Redesigning a minibinder for a putative integron gene cassette protein

The target is a putative integron gene cassette protein, or possibly one domain of it: MPTTPWTTFRQPDGDREYLVLLTELPLRWFRDLPGFFGHTLRIQSQLRSTSGVIGYSLLARVFRKRFWTLSVWEDEAALKAFVAQAPHLTAMRSLRGKMMNTRFIRWRIRGSEYPPKWPEALGRLTQG

The starting minibinder: DEMEELLDFVRELLASDKIPPAVIRAMYDLFREQYDDADDEERREVIREIVRLLKEYLERKLA

Predicted starting complex, target first:
Amino acid sequence: MPTTPWTTFRQPDGDREYLVLLTELPLRWFRDLPGFFGHTLRIQSQLRSTSGVIGYSLLARVFRKRFWTLSVWEDEAALKAFVAQAPHLTAMRSLRGKMMNTRFIRWRIRGSEYPPKWPEALGRLTQG
Amino acid sequence: DEMEELLDFVRELLASDKIPPAVIRAMYDLFREQYDDADDEERREVIREIVRLLKEYLERKLA
């Protein structure tokens, strides 16, 4: 699968629980790719200065116009704070109407299970 | 066909000369990773051409 290596900002404690988020982003048109990647680069920069993020990995299937983000967070409060701030907030507003149905799935892992595996994460989208 | 549409889009994008090189670099890295996931020769040929165009563009902008 065409995934990025994990970007890890800190090592999780093996005994603690962490929040995992999988986001599926189905883009409608190839013409929106540059804008989508521009937002992605800005969000990656935001993540580097974000408290409470453990790490992330990206998956892209360009010919199907589908993109995924798999990320691990200290807790839901850290995730909510991140989502509510620019540039992530700006990206979500700008991409509205340019995406088909997006999906967001959350679950918990122990730090010893970090990083979550992509096949397992994608399987959760088909199970509900 | 979506393969021709994608290729034409990339040609137009690069001709516009309005996209930041960092975004073009991200596209280059992305398309390079798609090659091994392609399931037919047509997709692989399109990927090779896209990667070539993006690389040439980046080399001109950074030279």

All structures and binding effects described here were predicted by computation, not measured.

Trial 1. M27T+D37L changed the binder's second helix, where Met27 lay against target Phe37, and Asp37 touched target Pro2 and formed a salt bridge with Arg61. The variant ranked worse than the starting design, which remained the template. It could not be placed reliably on the target. Threonine's shorter reach or the loss of aspartate's charge may have been responsible.

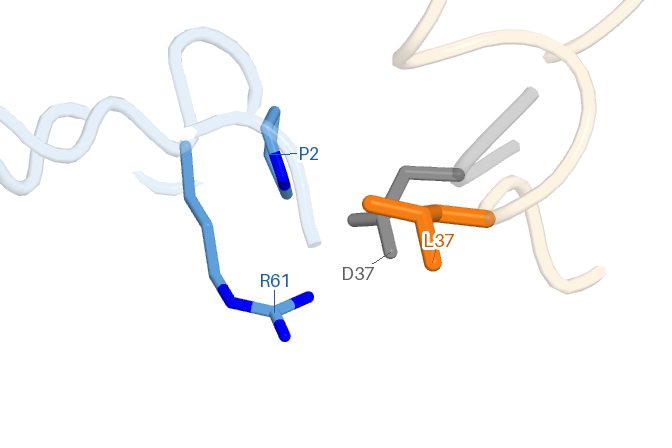
D37L beside target Pro2 and Arg61, with the old side chain gray, the new one orange and target residues blue. The close-ups each come from a single predicted structure, whose polar contacts are dashed; the text counts only contacts that most of the models share.

Trial 2. L30F+R43Q replaced Leu30, which contacted target Phe37, Ala60 and Val62, and third-helix Arg43, which rested on target Phe63. The modelled interface improved, and this became the template. Both new residues kept those partners, and binder Phe30 also reached target Phe67, perhaps filling the hydrophobic patch better. Elsewhere, binder Val46 met target Phe63 and Asp39 paired with target Arg61, while Gln34 lost its hydrogen bonds to the target backbone. Neither replacement can take sole credit.

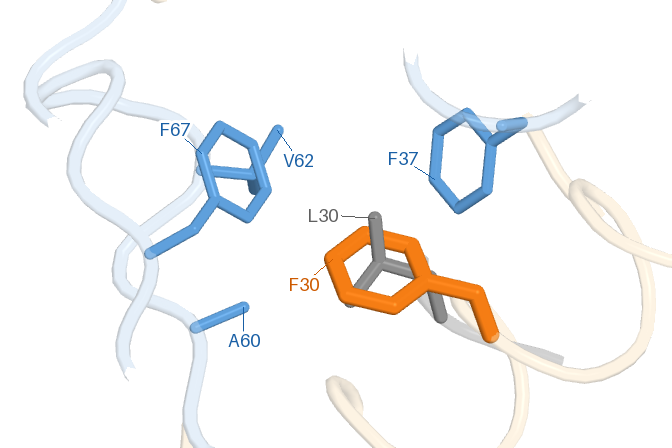
L30F among target Phe37, Ala60, Val62 and Phe67.

Trial 3. In the first helix, M3I+L6W altered Met3, which touched target Phe63, and Leu6, which touched target Phe30 and Phe63. By the model, this variant was less likely to bind than the template. No dependable arrangement emerged, possibly because tryptophan was too bulky beside those rings.

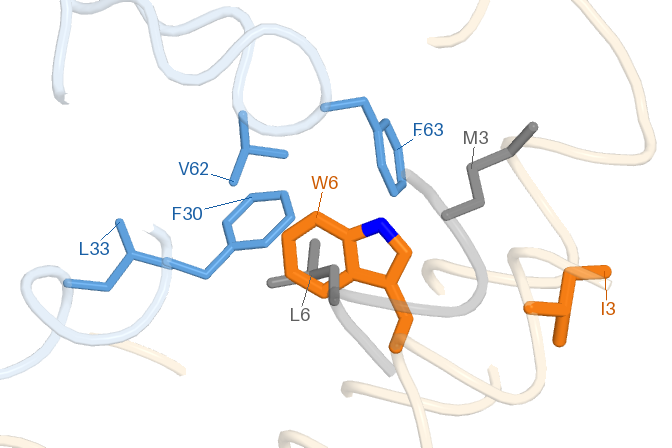
L6W and M3I near target Phe30, Leu33, Val62 and Phe63, with the variant overlaid on the earlier pose.

Trial 4. L6A+F9M+F30L changed Leu6, the binder's Phe30 on its hydrophobic patch, and Phe9, which lay against target Phe30, Arg31 and Pro34. The result scored about level with the template and was not kept. Ala6 retained leucine's partners, Met9 traded target Arg31 for Leu33, and Leu30 fell short of target Phe67. New contacts from binder Phe31 to target Leu33 and Phe63 may have compensated for the smaller side chains.

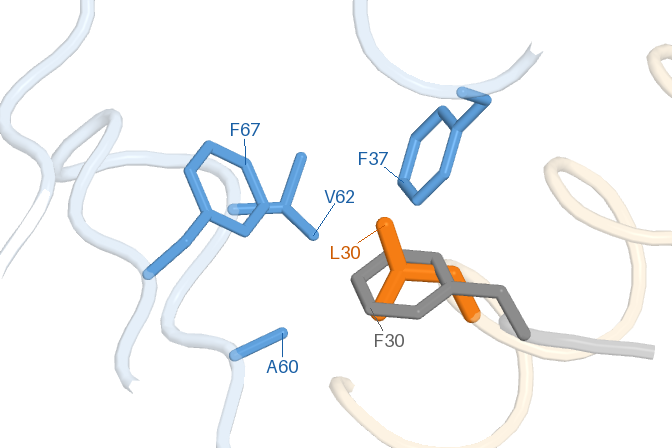
F30L with target Phe37, Ala60, Val62 and Phe67.

Trial 5. F9Y+D37E+V46P touched all three helices. Phe9 sat by target Pro34, Asp37 contacted target Pro2 and hydrogen-bonded to the backbone of Met1, and Val46 leaned on target Phe63. The combination was expected to reduce affinity and was dropped. Its position on the target was uncertain. Proline breaks a helix's backbone hydrogen bonding, making V46P the natural suspect.

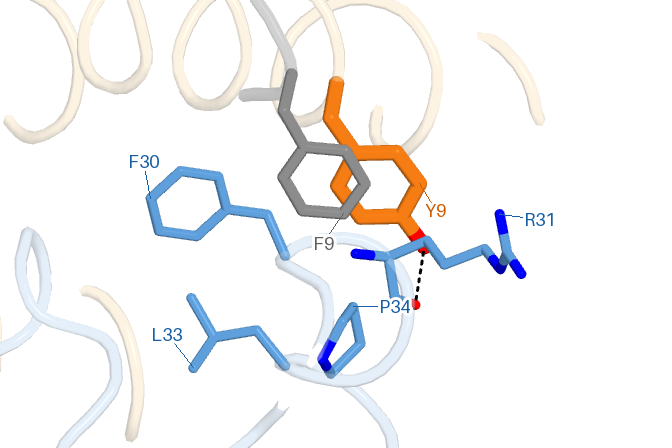
F9Y near target Phe30, Arg31, Leu33 and Pro34.

Trial 6. E2Q+A22P+F31M replaced Glu2, salt-bridged to target Lys65, Ala22, which grazed target Leu41, and Phe31, which contacted target Val62. It scored below the template, and the model found no convincing binding mode. A lost charge pair, a proline in the second helix and a missing aromatic ring were all possible causes.

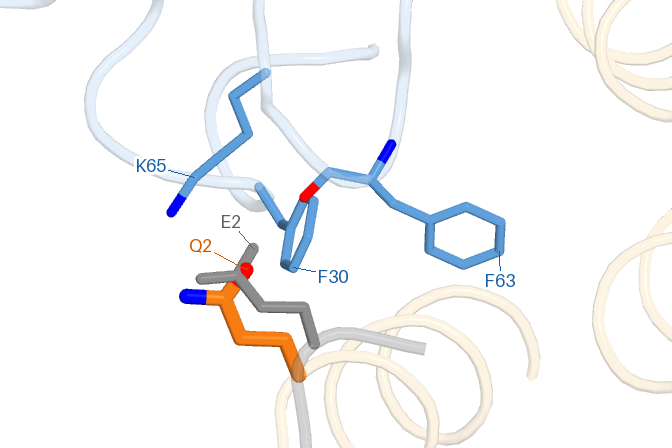
E2Q beside target Phe30, Phe63 and Lys65.

Trial 7. E5M changed only first-helix Glu5, which lay against target Phe30. The design ranked worse, so the template stood. With no trustworthy complex to inspect, the contacts offered no explanation, although methionine ordinarily suits an aromatic neighbour.

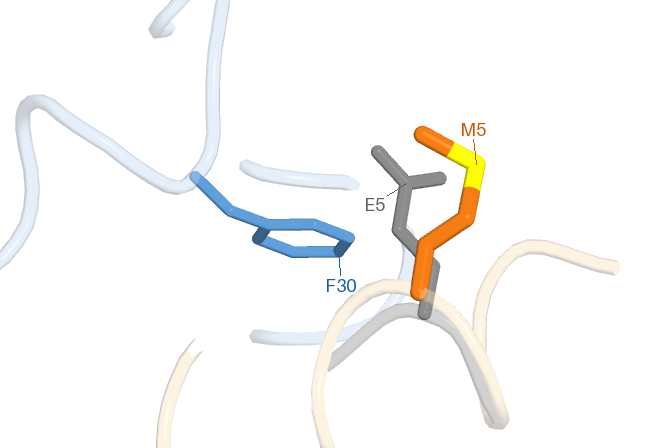
E5M next to target Phe30.

Trial 8. L6I+A22M+M27K altered Leu6 at target Phe30 and Phe63, Ala22 at the edge of target Leu41, and Met27 at target Phe37. The model judged it far less likely to bind than the template and could not settle on a placement. Lysine may have brought a charge into a nonpolar contact, and isoleucine, branched near the backbone, may have fitted poorly.

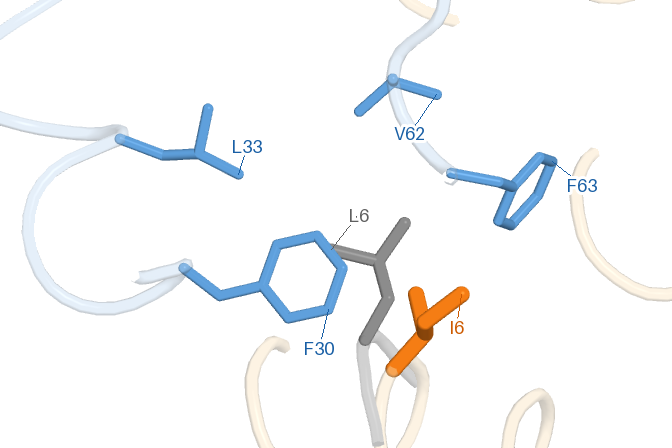
L6I near target Phe30, Leu33, Val62 and Phe63, with the variant superimposed on the earlier pose.

Trial 9. L6M+M27L swapped the leucine at target Phe30 and Phe63 with the methionine at target Phe37. The modelled interface deteriorated, and the swap was discarded. No clear binding geometry remained. Both positions had stayed hydrophobic, suggesting that shape mattered at one or both.

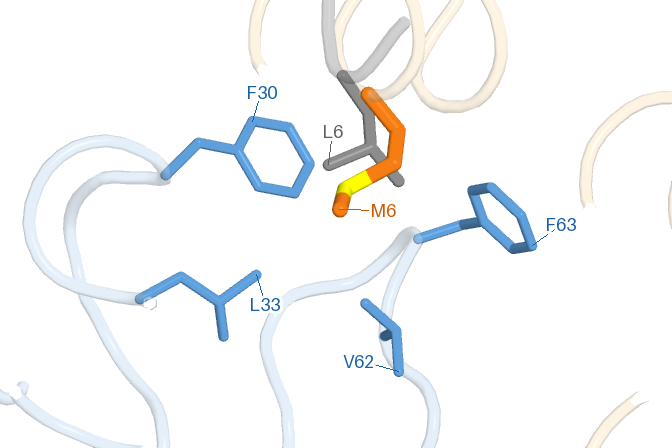
L6M with target Phe30, Leu33, Val62 and Phe63.

Trial 10. I19T replaced Ile19, which contacted target Pro34 from the loop between the binder's first two helices. It scored above the template and took its place. Thr19 only brushed Pro34, so added packing did not explain the gain. A smaller, polar side chain may simply have suited the loop.

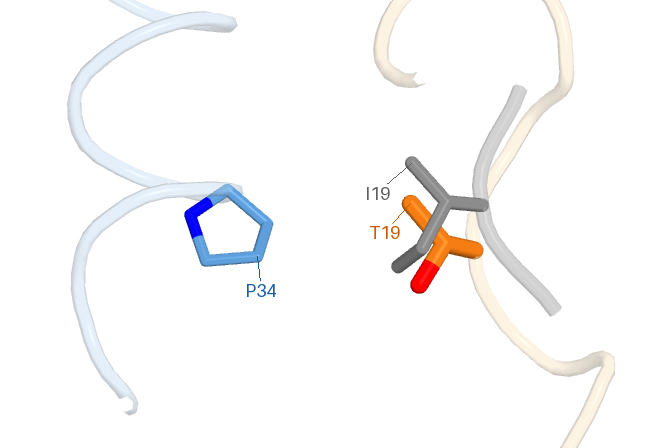
I19T beside target Pro34.

Trial 11. L6V+F9Q+Q43L changed Leu6 and Phe9, both against target Phe30, and Gln43, which shared target Phe63 with Leu6. This variant ranked far worse and was set aside, with no reliable docking predicted. Valine is short and favors helices less than leucine does, but its effect could not be separated from the others.

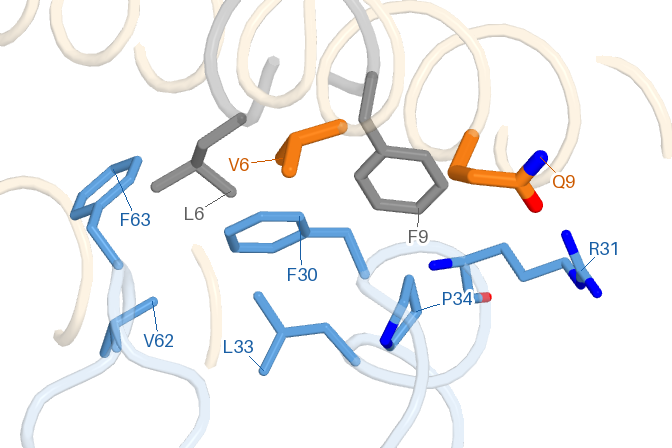
L6V and F9Q near target Phe30, Arg31, Leu33, Pro34, Val62 and Phe63.

Trial 12. D1M+M3E+F9S replaced Asp1, which had no lasting target contact, Met3 on target Phe63, and Phe9 on target Phe30, Arg31 and Pro34. Predicted binding was essentially unchanged, and the template was retained. Binder Met1 stayed clear of the target, Glu3 still met Phe63, and Ser9 touched only Arg31. The ring at position 9 thus appeared dispensable in this combination.

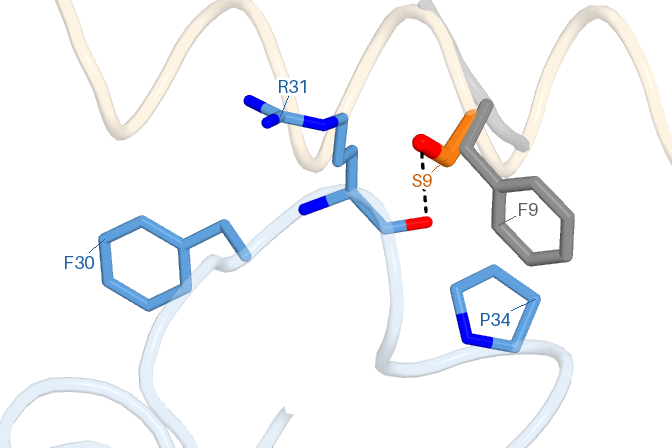
F9S with target Phe30, Arg31 and Pro34, the old binder overlaid on the new pose.

Trial 13. E5F+F30M+F31L altered Glu5 at target Phe30, the binder's Phe30 at target Phe37, Ala60 and Val62, and Phe31 at target Val62. It ranked about the same as the template and was not adopted. The binder shifted, bringing Phe5 to target Arg31 and Pro34, Met30 to Pro2 and Ala60, and Leu31 to Val62 and Phe63. Binder Phe9 and Leu13 moved onto target Phe37, apparently exchanging one set of hydrophobic contacts for a comparable one.

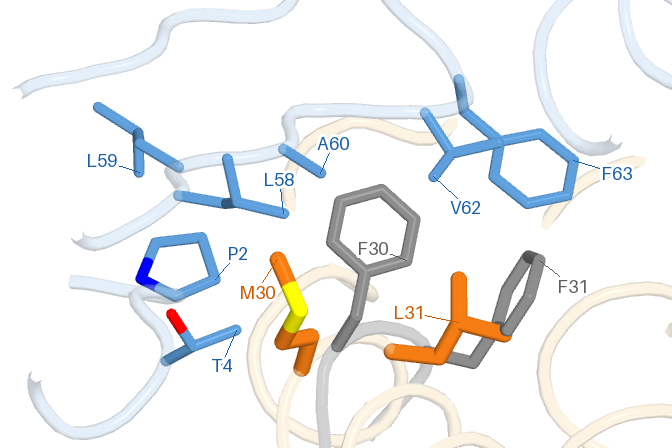
F30M and F31L near target Pro2, Thr4, Leu58, Leu59, Ala60, Val62 and Phe63, with the old binder superimposed on the new pose.

Trial 14. D37V replaced Asp37, which rested against Met1 and Pro2 at the target's N-terminus. This replacement was expected to enhance affinity and entered the template. Val37 contacted just Pro2, whose nonpolar ring plausibly suited valine better than a carboxylate. Leucine here had ranked worse in trial 1, but alongside M27T and on a different template.

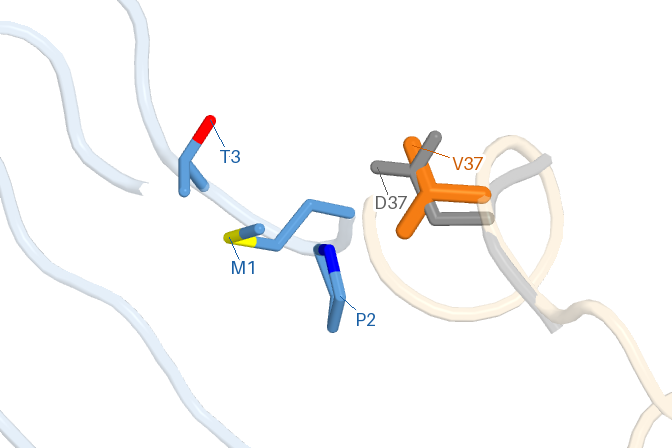
D37V beside target Met1, Pro2 and Thr3.

Trial 15. Q34L+E56D changed second-helix Gln34, lightly touching target Pro2, Ala60 and Val62, and third-helix Glu56, which had no persistent target partner. The pair scored below the template and went no further. Leu34 packed against Pro2 and Val62, Asp56 stayed off the target, and binder Leu6 gained target Val62 while Glu2 lost target Phe30. Closer packing was evidently not enough, and aspartate may have weakened the helix.

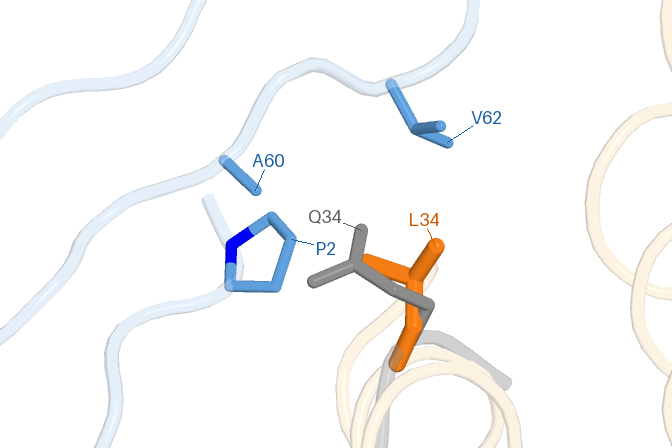
Q34L with target Pro2, Ala60 and Val62.

Trial 16. M3E+S16A+E33D replaced Met3 on target Phe63, Ser16, which made no regular target contact, and Glu33, which skimmed target Thr4. The variant was more likely to bind, by the model, and became the template. Glu3 kept the Phe63 contact, while neither Ala16 nor Asp33 engaged the target steadily. The benefit may have been internal, since alanine favors helices and glutamate suits a helix's N-terminal end.

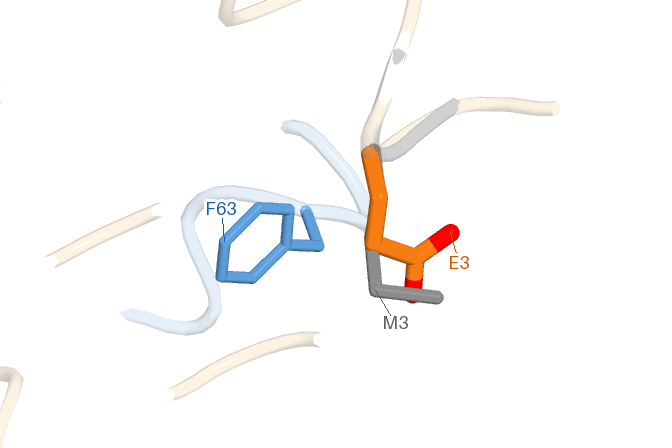
M3E against target Phe63.

Trial 17. E2L+F9S+L13I changed first-helix Glu2, by then resting on target Phe30, Phe9 on target Phe30, Arg31 and Pro34, and Leu13 on target Pro34. The modelled interface improved, and all three replacements were kept. Leu2 and Ser9 contacted target Phe30, while Ile13 held Pro34, now joined by Thr19. Binder Asp39 lost its salt bridge to target Arg61. Leucine may have covered the target's ring better than glutamate, though it was never tried alone.

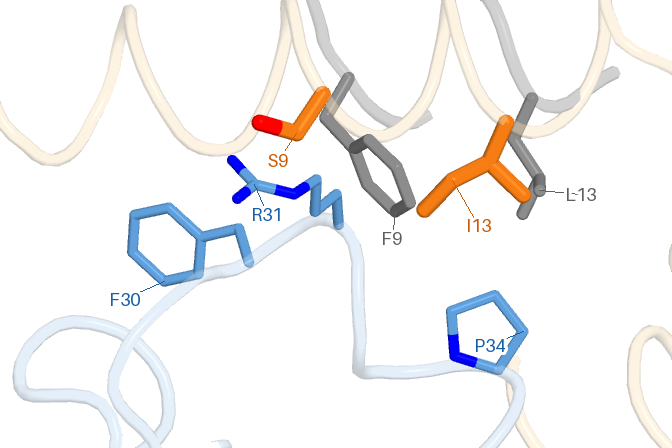
F9S and L13I near target Phe30, Arg31 and Pro34.

The design from trial 17 was the best overall, ranking far better than the start with a confidently predicted interface. It carried E2L+M3E+F9S+L13I+S16A+I19T+L30F+E33D+D37V+R43Q.

Its sequence: DLEEELLDSVREILAADKTPPAVIRAMYDFFRDQYDVADDEEQREVIREIVRLLKEYLERKLA

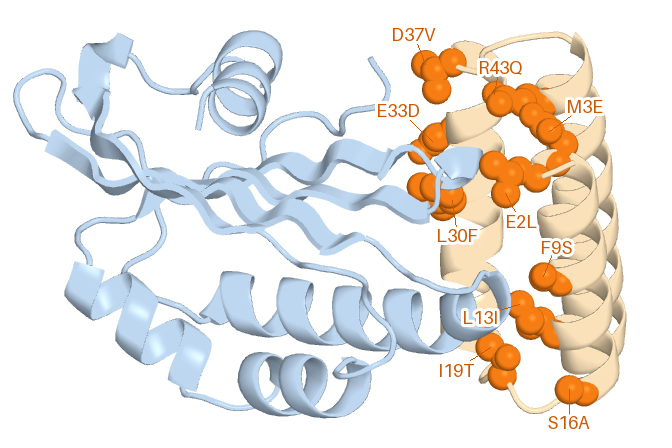
The final complex, with the target pale blue, the binder pale orange and side chains that differ from the start as orange spheres.

The predictions favor a binder that covers this target's hydrophobic side chains with closely fitting, mostly nonpolar ones. Target Phe30 was met by binder Leu2, Glu5, Leu6 and Ser9, and target Phe63 by Glu3, Leu6, Gln43, Val46 and Ile47. Binder Ile13, Thr19, Val23 and Met27 gathered around target Pro34, and Ala26 met target Leu41. Binder Met27 and Phe30 covered target Phe37, with the binder's Phe30 also reaching Ala60 and joining Phe31 on Val62.

The clearest preferences, each from a lone replacement, were threonine over isoleucine at binder position 19, valine over aspartate at 37, facing target Pro2, and glutamate over methionine at 5. Combined replacements gave weaker support for phenylalanine at 30, leucine at 2 and keeping Leu6 and Met27: only alanine was tolerated at 6, and every variant that changed Met27 ranked worse. Positions 3, 9 and 43 accepted polar residues, and the starting salt bridges proved unnecessary in the model. The predictions argue against prolines in the helices, and against assuming that more hydrophobic contact always helps.